# Designing a nanobody against a Methanobrevibacter protein adenylyltransferase

A carboxylate is comfortable in water, and covering it costs energy unless a new partner replaces that water. A hydrophobic side chain usually benefits from being covered. The site considered here, on a protein adenylyltransferase from Methanobrevibacter, mixes both kinds of group across helices, strands and loops, so a binder has to satisfy them side by side.

Target sequence: MSSNSNEILKYVLSNENQDLSIRNIAHQLNKDYKNIYNLIKKLSKENIIKIEKIGNSNIIKPLKNPNPYFFQAEYSRREDILKNSKIKNIFNLLSKFYFPRIVLLFGSYGKNIYNKHSDIDLMIISEEKYHENIDRKIKILPYDIHPVFLDFEEFKQSATKKEFNVVNEAIKQNIILNGIEDYYQLIKNIDK

Starting nanobody: QVQLQESGGGLVQAGGSLRLSCTYSGQISDVLAFGWFRQAPGKERETVATIKRRSGFTQYADAVKGRFTISRDNAKDTVYLEMNSLKPEDTAVYYCASGIISYNPNYYSNWGQGTQVTVSS

Co-folded model of the target and the binder:
Amino acid sequence: MSSNSNEILKYVLSNENQDLSIRNIAHQLNKDYKNIYNLIKKLSKENIIKIEKIGNSNIIKPLKNPNPYFFQAEYSRREDILKNSKIKNIFNLLSKFYFPRIVLLFGSYGKNIYNKHSDIDLMIISEEKYHENIDRKIKILPYDIHPVFLDFEEFKQSATKKEFNVVNEAIKQNIILNGIEDYYQLIKNIDK
Amino acid sequence: QVQLQESGGGLVQAGGSLRLSCTYSGQISDVLAFGWFRQAPGKERETVATIKRRSGFTQYADAVKGRFTISRDNAKDTVYLEMNSLKPEDTAVYYCASGIISYNPNYYSNWGQGTQVTVSS
Repeated sequence: MSSNSNEILKYVLSNENQDLSIRNIAHQLNKDYKNIYNLIKKLSKENIIKIEKIGNSNIIKPLKNPNPYFFQAEYSRREDILKNSKIKNIFNLLSKFYFPRIVLLFGSYGKNIYNKHSDIDLMIISEEKYHENIDRKIKILPYDIHPVFLDFEEFKQSATKKEFNVVNEAIKQNIILNGIEDYYQLIKNIDK
Repeated sequence: QVQLQESGGGLVQAGGSLRLSCTYSGQISDVLAFGWFRQAPGKERETVATIKRRSGFTQYADAVKGRFTISRDNAKDTVYLEMNSLKPEDTAVYYCASGIISYNPNYYSNWGQGTQVTVSS
């Protein structure tokens, strides 16, 4: 995958809550419109994105199937947020565990609208028997962290509900700290 | 769509015990957890104990660990809070709540009206 394709996917994944046109993407990335157009068409042909008509506009949506293109873009998004020392310390702490887990940043951090006073919202998806130990370790950190603990079944059950809930919020806008490939497998069959 | 009703509050001397009950009705299929919360005058509502509906996994605030027990009786559609070794600091209005997520009061969507617990020294 080209570095320009990765940049497009990184931007699209970071702005899923907005209706993004090719012109928006080209402007924000400071790239030539025709070059972005050609890359978008290629990504669409490869089933990475779709072009969806909403009203009078053609809007770019990521398909978010389990695919190396998305994984590479998600790793890049994680690298950016790990420049924040609070998030880096949380990531290092959580990386010492040896069991399967998915950790999502959501809320202001997931939306990339945080400031120095923002709470840190984490969704932690793992087998339930590990939740108390994770909670205890997180509480040692001197940050205002609001963890939400779910097992994989509870996540899936809440993700399929129509009413607004914290799981649906986290799915709409997040940064994946742990379990990028596992997260994509988990959401593969969830309608968005 | 889930209705909750607390009972069992009252006045008790320090060192005493109380058992709070929370009877629930309505559609609980969407409920992931029940919890007991409390609010003392001039303070924010805080978590006391939570129980996950399906697994029965429990969590307790540090201040009540070893003294309080949350439990659920499916046959009676009731969540209990058994409070032992009560202290004056436990004086508060106690609320039962249900929600999708267990650890933050803001993620609980259905609340009872509350029951007063007063612990005299």

Residues are numbered sequentially along each chain, without an antibody numbering scheme. Every structure and every effect on binding described here is computed, not measured.

The starting nanobody uses all three CDR loops. CDR1 meets the target's E154, Q157 and K161, CDR2 meets E128 and E154, and CDR3 meets N165 and V166. This design is the first lead, and each candidate is made from the current lead and compared with it.

## D30->L + R54->G

The binder's D30, in CDR1, lies against the target's K161 and forms a salt bridge with it. R54, in CDR2, has no steady contact. Predicted affinity falls, and the complex cannot be placed reliably. Leucine cannot pair with lysine, and glycine may loosen CDR2, but the two effects cannot be separated.

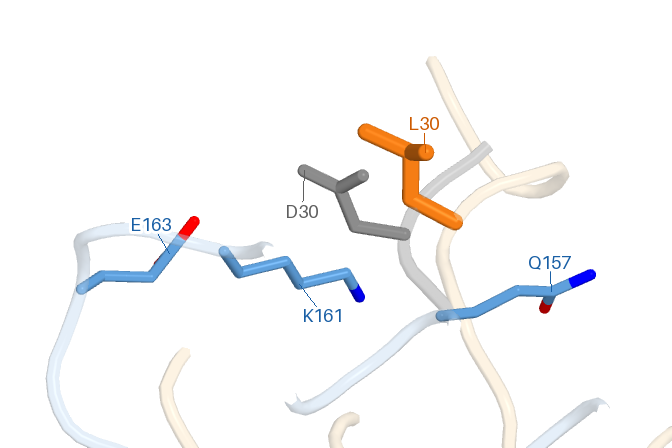
D30->L near Q157, K161 and E163, with the old side chain gray, the new one orange and target residues blue. These views use one predicted model apiece and draw its polar contacts as dashes; the text goes by what most predictions agree on, which may be fewer bonds.

## S55->G + F57->E + I100->M

In CDR2, S55 and F57 both rest on the target's E128, and S55 hydrogen-bonds to it. I100, in CDR3, touches the target's N165. Predicted binding is greatly reduced, with no trustworthy binding geometry. A plausible reading is that E128 loses a hydrogen-bond donor and gains a repelling neighbor, though the methionine may also contribute.

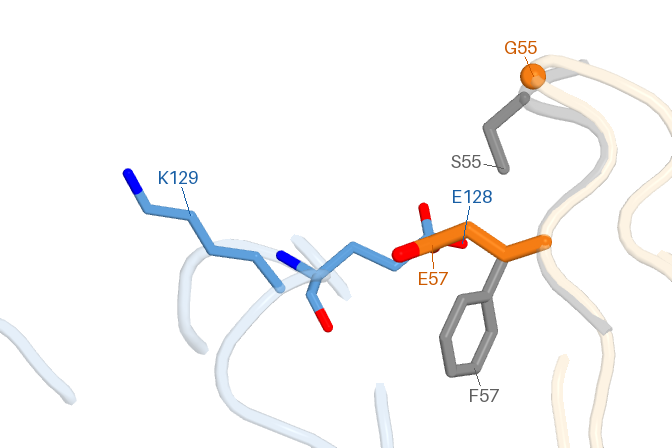
F57->E + S55->G near the target's E128 and K129, with the candidate laid onto the earlier design's pose.

## F57->I + I100->V + Y107->H

F57 covers the target's E128, while the CDR3 residues I100 and Y107 touch its N165 and V166. This combination is predicted to weaken binding, and the nanobody's position becomes uncertain. Each replacement is smaller than the original, so lost packing is a reasonable guess.

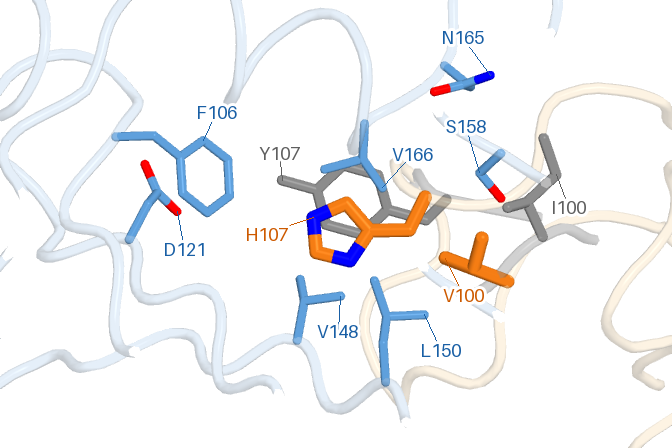
Y107->H + I100->V among target residues including V148, N165 and V166.

## L32->I

The binder's L32, in CDR1, leans on the target's E154. Predicted binding is essentially unchanged. Isoleucine makes the same contact, which suggests that either branching pattern can cover the glutamate's nonpolar stem. The current lead keeps leucine.

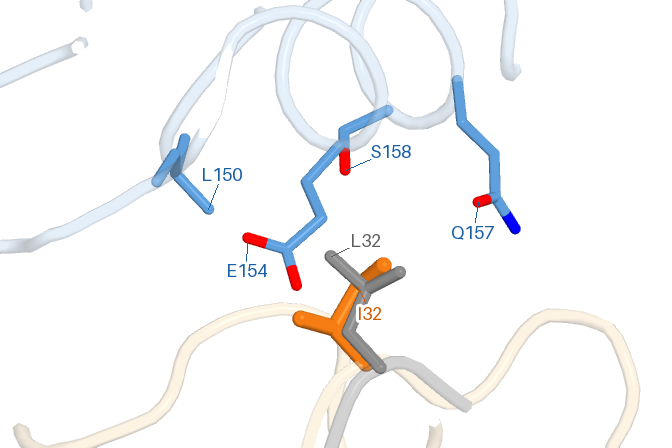
L32->I beside the target's L150, E154, Q157 and S158.

## L32->H + I100->L

L32 touches the target's E154, and I100 its N165. Predicted affinity is lower, and no dependable arrangement emerges. A polar ring may suit position 32 less well than an aliphatic chain, but the reshaped side chain at 100 could equally be responsible.

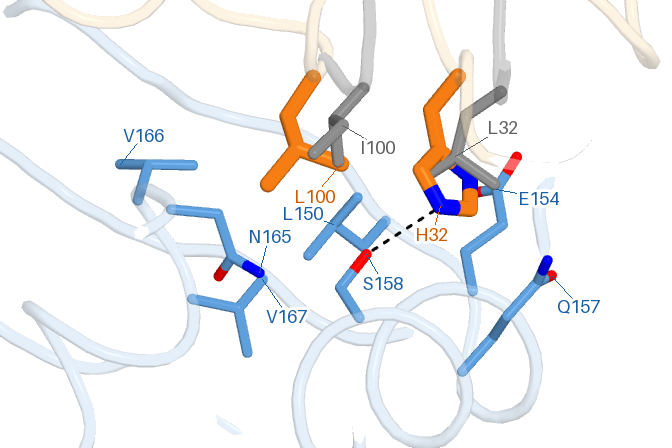
L32->H + I100->L near target residues including E154, N165 and V166.

## I100->L + N104->Y + Y107->T

Within CDR3, I100 and Y107 contact the target's N165 and V166, whereas N104 has no regular partner. Predicted binding is reduced. The docking is too uncertain to read, although threonine probably cannot replace the broad surface of a tyrosine ring.

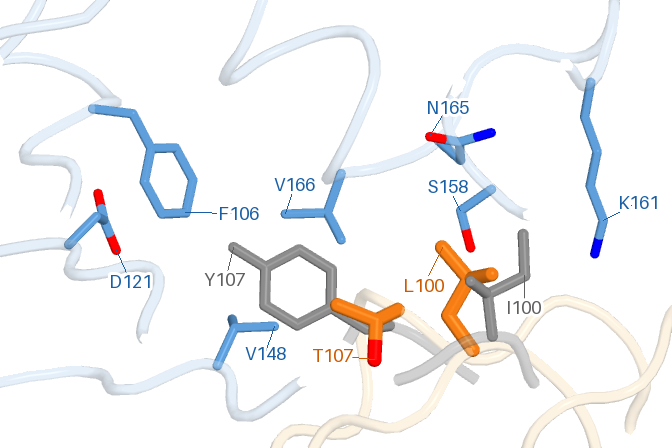
I100->L + Y107->T near target residues including F106, N165 and V166.

## K52->N

The binder's K52, in CDR2, packs against the target's E154 and forms a salt bridge with it. Predicted affinity falls with this single mutation, and the binding mode is no longer well defined. Asparagine is shorter and neutral, so the likely cost is the lost ion pair.

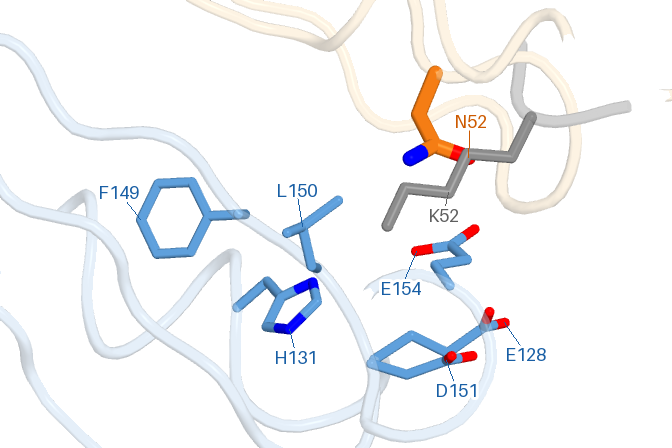
K52->N near target residues including F149, D151 and E154.

## R54->Y

R54 holds no steady contact with the target in the current lead. Tyrosine here is predicted to weaken binding and leaves the orientation in doubt. The contacts do not explain this, though a positive charge may help near an acidic surface even without a fixed partner.

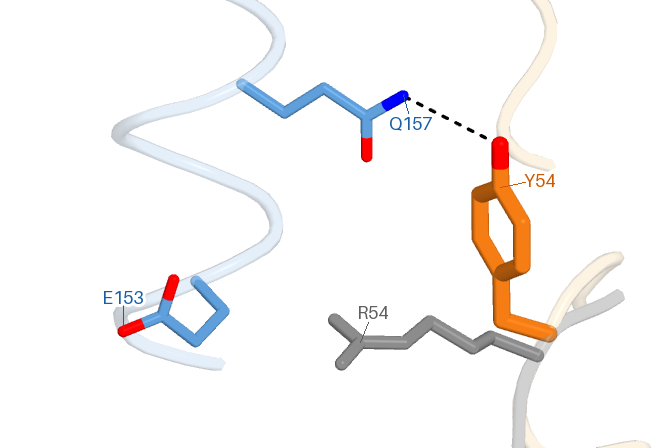
R54->Y near the target's E153 and Q157.

## I100->Y + I101->A + N104->K

In CDR3, I100 touches the target's N165, I101 only grazes its V148 and L150, and N104 has no stable contact. Predicted affinity rises sharply, and this candidate becomes the current lead.

Y100 packs against the target's S158 and N165 and hydrogen-bonds to its E163, while A101 remains marginal. K104 forms salt bridges with the target's D119 and D121. Elsewhere, the binder's Y107 picks up N165, and K52 stops packing on E154 but keeps the salt bridge. Both the tyrosine and the lysine supply partners for carboxylates, which plausibly explains the gain, but no single mutation can take the credit.

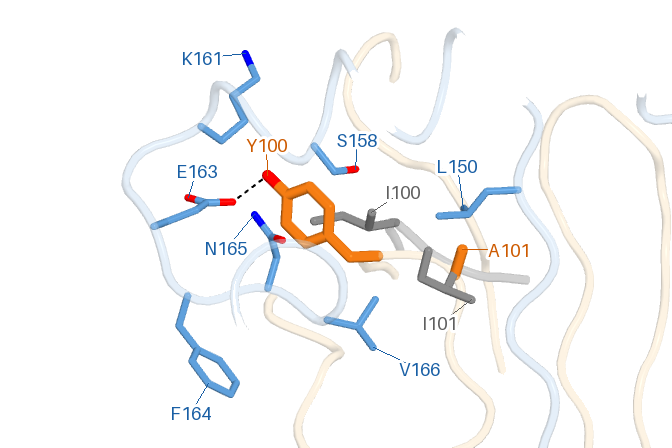
I100->Y + I101->A near target residues including L150, S158, E163 and N165.

## K52->R + S55->T + S102->Y

In the current lead, K52 pairs with the target's E154 and hydrogen-bonds to its F149 backbone. S55 rests on the target's E128, and S102, in CDR3, on its V166. Predicted affinity is much lower.

R52 and T55 preserve the old contacts. Y102 spreads over the target's F106, D121, V148 and V166 and hydrogen-bonds to D121, while the binder's K104 loses its salt bridge to that aspartate. The ring may be displacing a more valuable interaction, although the CDR2 mutations are not cleared.

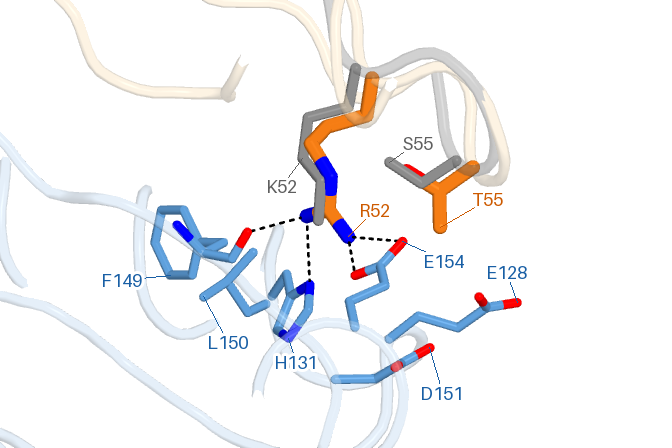
K52->R + S55->T near target residues including E128, F149 and E154.

## S55->D + Y107->N

S55 sits against the target's E128. Y107 now covers the target's F164, N165, V166 and E169, with a hydrogen bond to E169. Predicted binding is severely reduced, and no credible complex is obtained. Aspartate would put a negative charge beside E128, and asparagine would give up the ring's packing. Either could account for the loss.

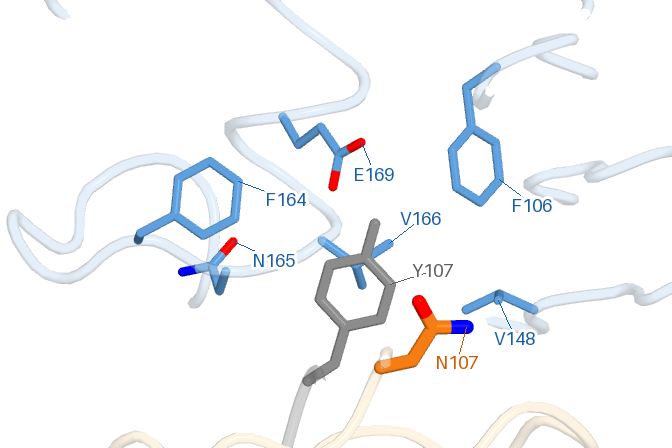
Y107->N near target residues including F164, N165, V166 and E169.

## R54->K + S102->R + Y103->S

In the current lead, R54 forms a salt bridge with the target's D151. S102 touches the target's V166, and Y103 its H146. Predicted affinity falls steeply.

K54 merely brushes the target's D151 and E154, and neither R102 nor S103 finds a steady partner. The binder's Y100 gains contact with V166 but loses its hydrogen bond to E163. Detachment of this stretch of CDR3 is a possible cause.

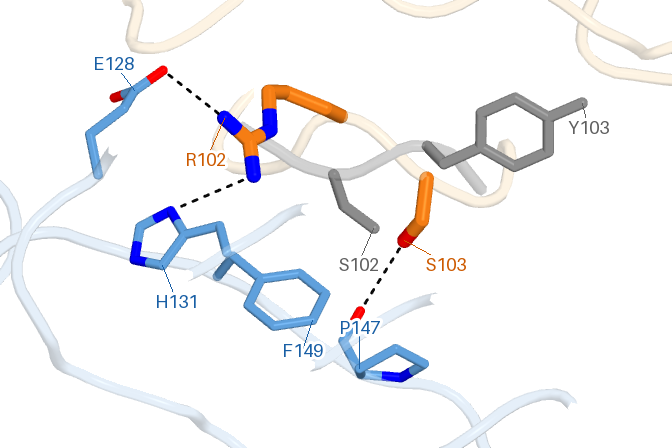
S102->R + Y103->S near the target's E128, H131, P147 and F149, with the old binder laid onto the new pose.

## R54->K

Here the arginine that pairs with the target's D151 is changed alone. Predicted binding is improved, and the candidate becomes the current lead.

K54 makes only glancing contact with the target's E128 and E154, so the contacts do not explain the gain. Together with the tyrosine result, it suggests that positive charge here matters more than a particular salt bridge. It also points to the mutations at 102 and 103 as the source of the preceding loss.

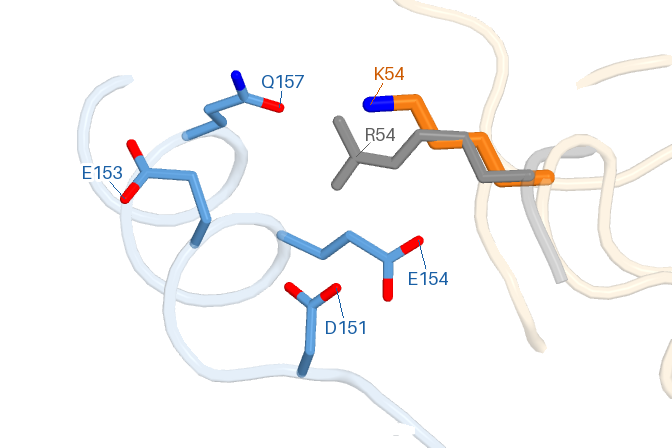
R54->K near the target's D151, E153, E154 and Q157.

## L32->E + K52->W + K54->N

All three binder residues border the target's E154: L32 packs against it, K52 forms the salt bridge while also bonding to the F149 backbone, and K54 grazes it along with E128. These mutations are predicted to weaken binding greatly, and the placement becomes unreliable. Removing two positive charges and adding a negative one probably sets the binder against this acidic patch, and tryptophan may also crowd it.

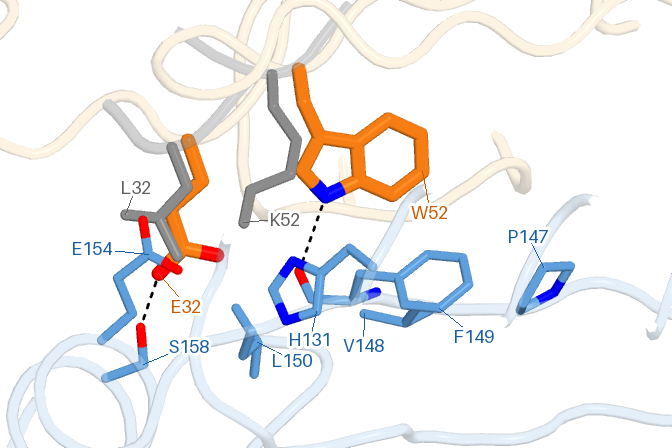
K52->W + L32->E near target residues including F149, L150 and E154.

## D30->E + S102->Y + Y103->F

D30 pairs with the target's K161, S102 lightly touches its V148 and V166, and Y103 rests on its H146. Predicted affinity is lower.

E30 keeps the salt bridge and adds packing, but F103 loses steady contact. Y102 lies against the target's F106, D121 and V148 and again hydrogen-bonds to D121, as the binder's K104 loses that aspartate and packs on H146. The binder's Q59 also loses a hydrogen bond to the target's P147 backbone, and its K65 approaches the like-charged K139 of the target. The recurring exchange at D121 suggests that Y102 competes with K104, though it is never tested alone.

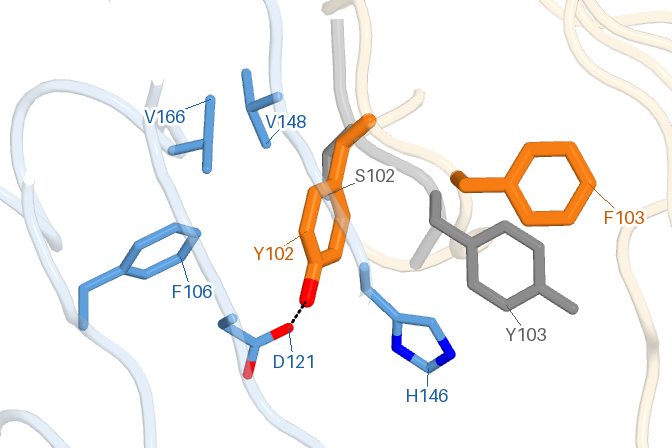
S102->Y + Y103->F near the target's F106, D121, H146, V148 and V166.

## Y100->R

Y100 packs against the target's S158 and N165 and hydrogen-bonds to its E163. With arginine, predicted binding is greatly reduced.

R100 hydrogen-bonds to the target's S158 and lies against S158, K161 and N165, but makes no bond to E163. The binder's F57 gains contact with the target's H131, and its K65 again nears the target's K139. Repulsion between R100 and K161 is a likely cause: even a largely acidic site has positive spots.

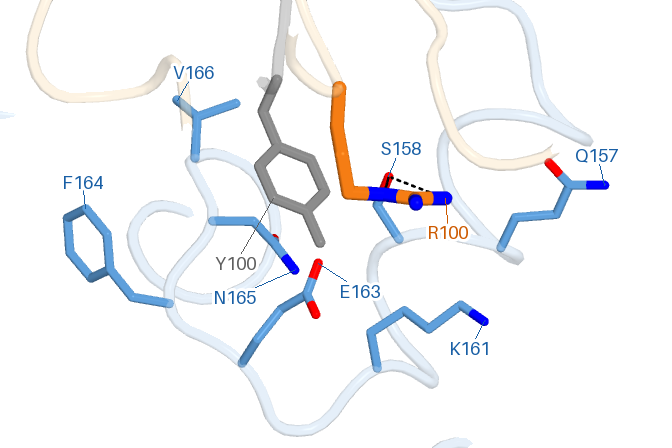
Y100->R near target residues including S158, K161, E163 and N165.

## Y100->S + N106->R

Y100 contacts the target's S158, E163 and N165, and N106, also in CDR3, just reaches its F164. Predicted affinity is higher, making this the current lead.

S100 packs against the target's V166 and hydrogen-bonds to its backbone. R106 lies on the target's F164, and the binder's D30 adds packing with K161. Serine may let the loop settle closer, while arginine offers a broad surface that suits an aromatic ring. Their shares of the gain are unknown, but the tyrosine's bond to E163 appears dispensable.

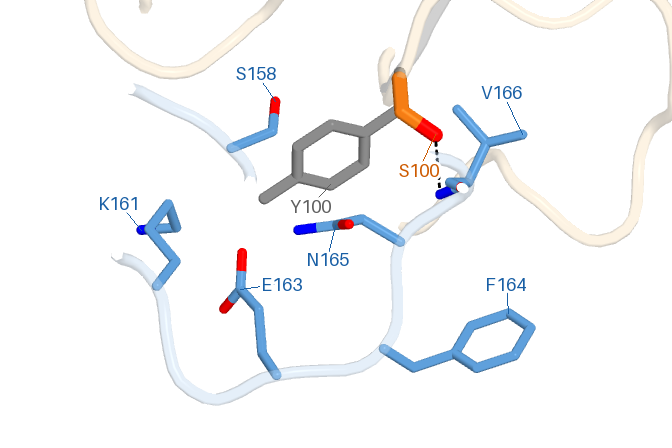
Y100->S near target residues including S158, E163, N165 and V166.

## The resulting design

The best design overall carries R54->K + I100->S + I101->A + N104->K + N106->R. Its predicted affinity is much higher than that of the starting nanobody, and its interface is modelled with confidence.

Final nanobody: QVQLQESGGGLVQAGGSLRLSCTYSGQISDVLAFGWFRQAPGKERETVATIKRKSGFTQYADAVKGRFTISRDNAKDTVYLEMNSLKPEDTAVYYCASGSASYKPRYYSNWGQGTQVTVSS

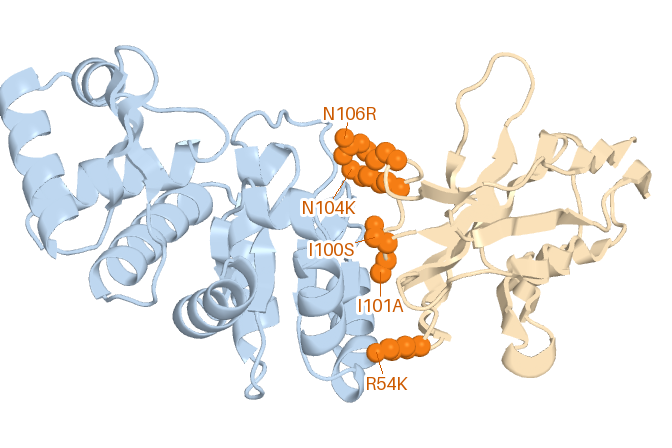
The whole final complex, with the target pale blue, the binder pale orange and side chains that differ from the start as orange spheres.

## What this target wants from a binder

The predictions favor positive charge facing the target's acidic patches. Binder K52 pairs with E154, K104 pairs with D119 and D121, and lysine is preferred at 54 despite having no firm partner. Near the target's K161 the preference appears to reverse: the favored designs keep D30, and arginine at 100 is strongly disfavored.

In CDR3, the predictions favor small residues at 100 and 102 against the target's V166, with Y103 on H146, R106 on F164 and Y107 across F164, N165, V166 and E169. Much of this evidence comes from combined mutations. In the other loops, leucine or isoleucine at 32 covers the target's E154, S55 rests on E128, and F57 packs against D135 and F149. Hydrogen bonds from the binder's S29 to Q157 and Q59 to the P147 backbone complete the interface.

The predictions argue against acidic side chains near the target's E128 or E154, a neutral residue at binder position 52, a smaller side chain at 107, and bulk at 102, where extra contacts can come at the expense of the salt bridge to D121.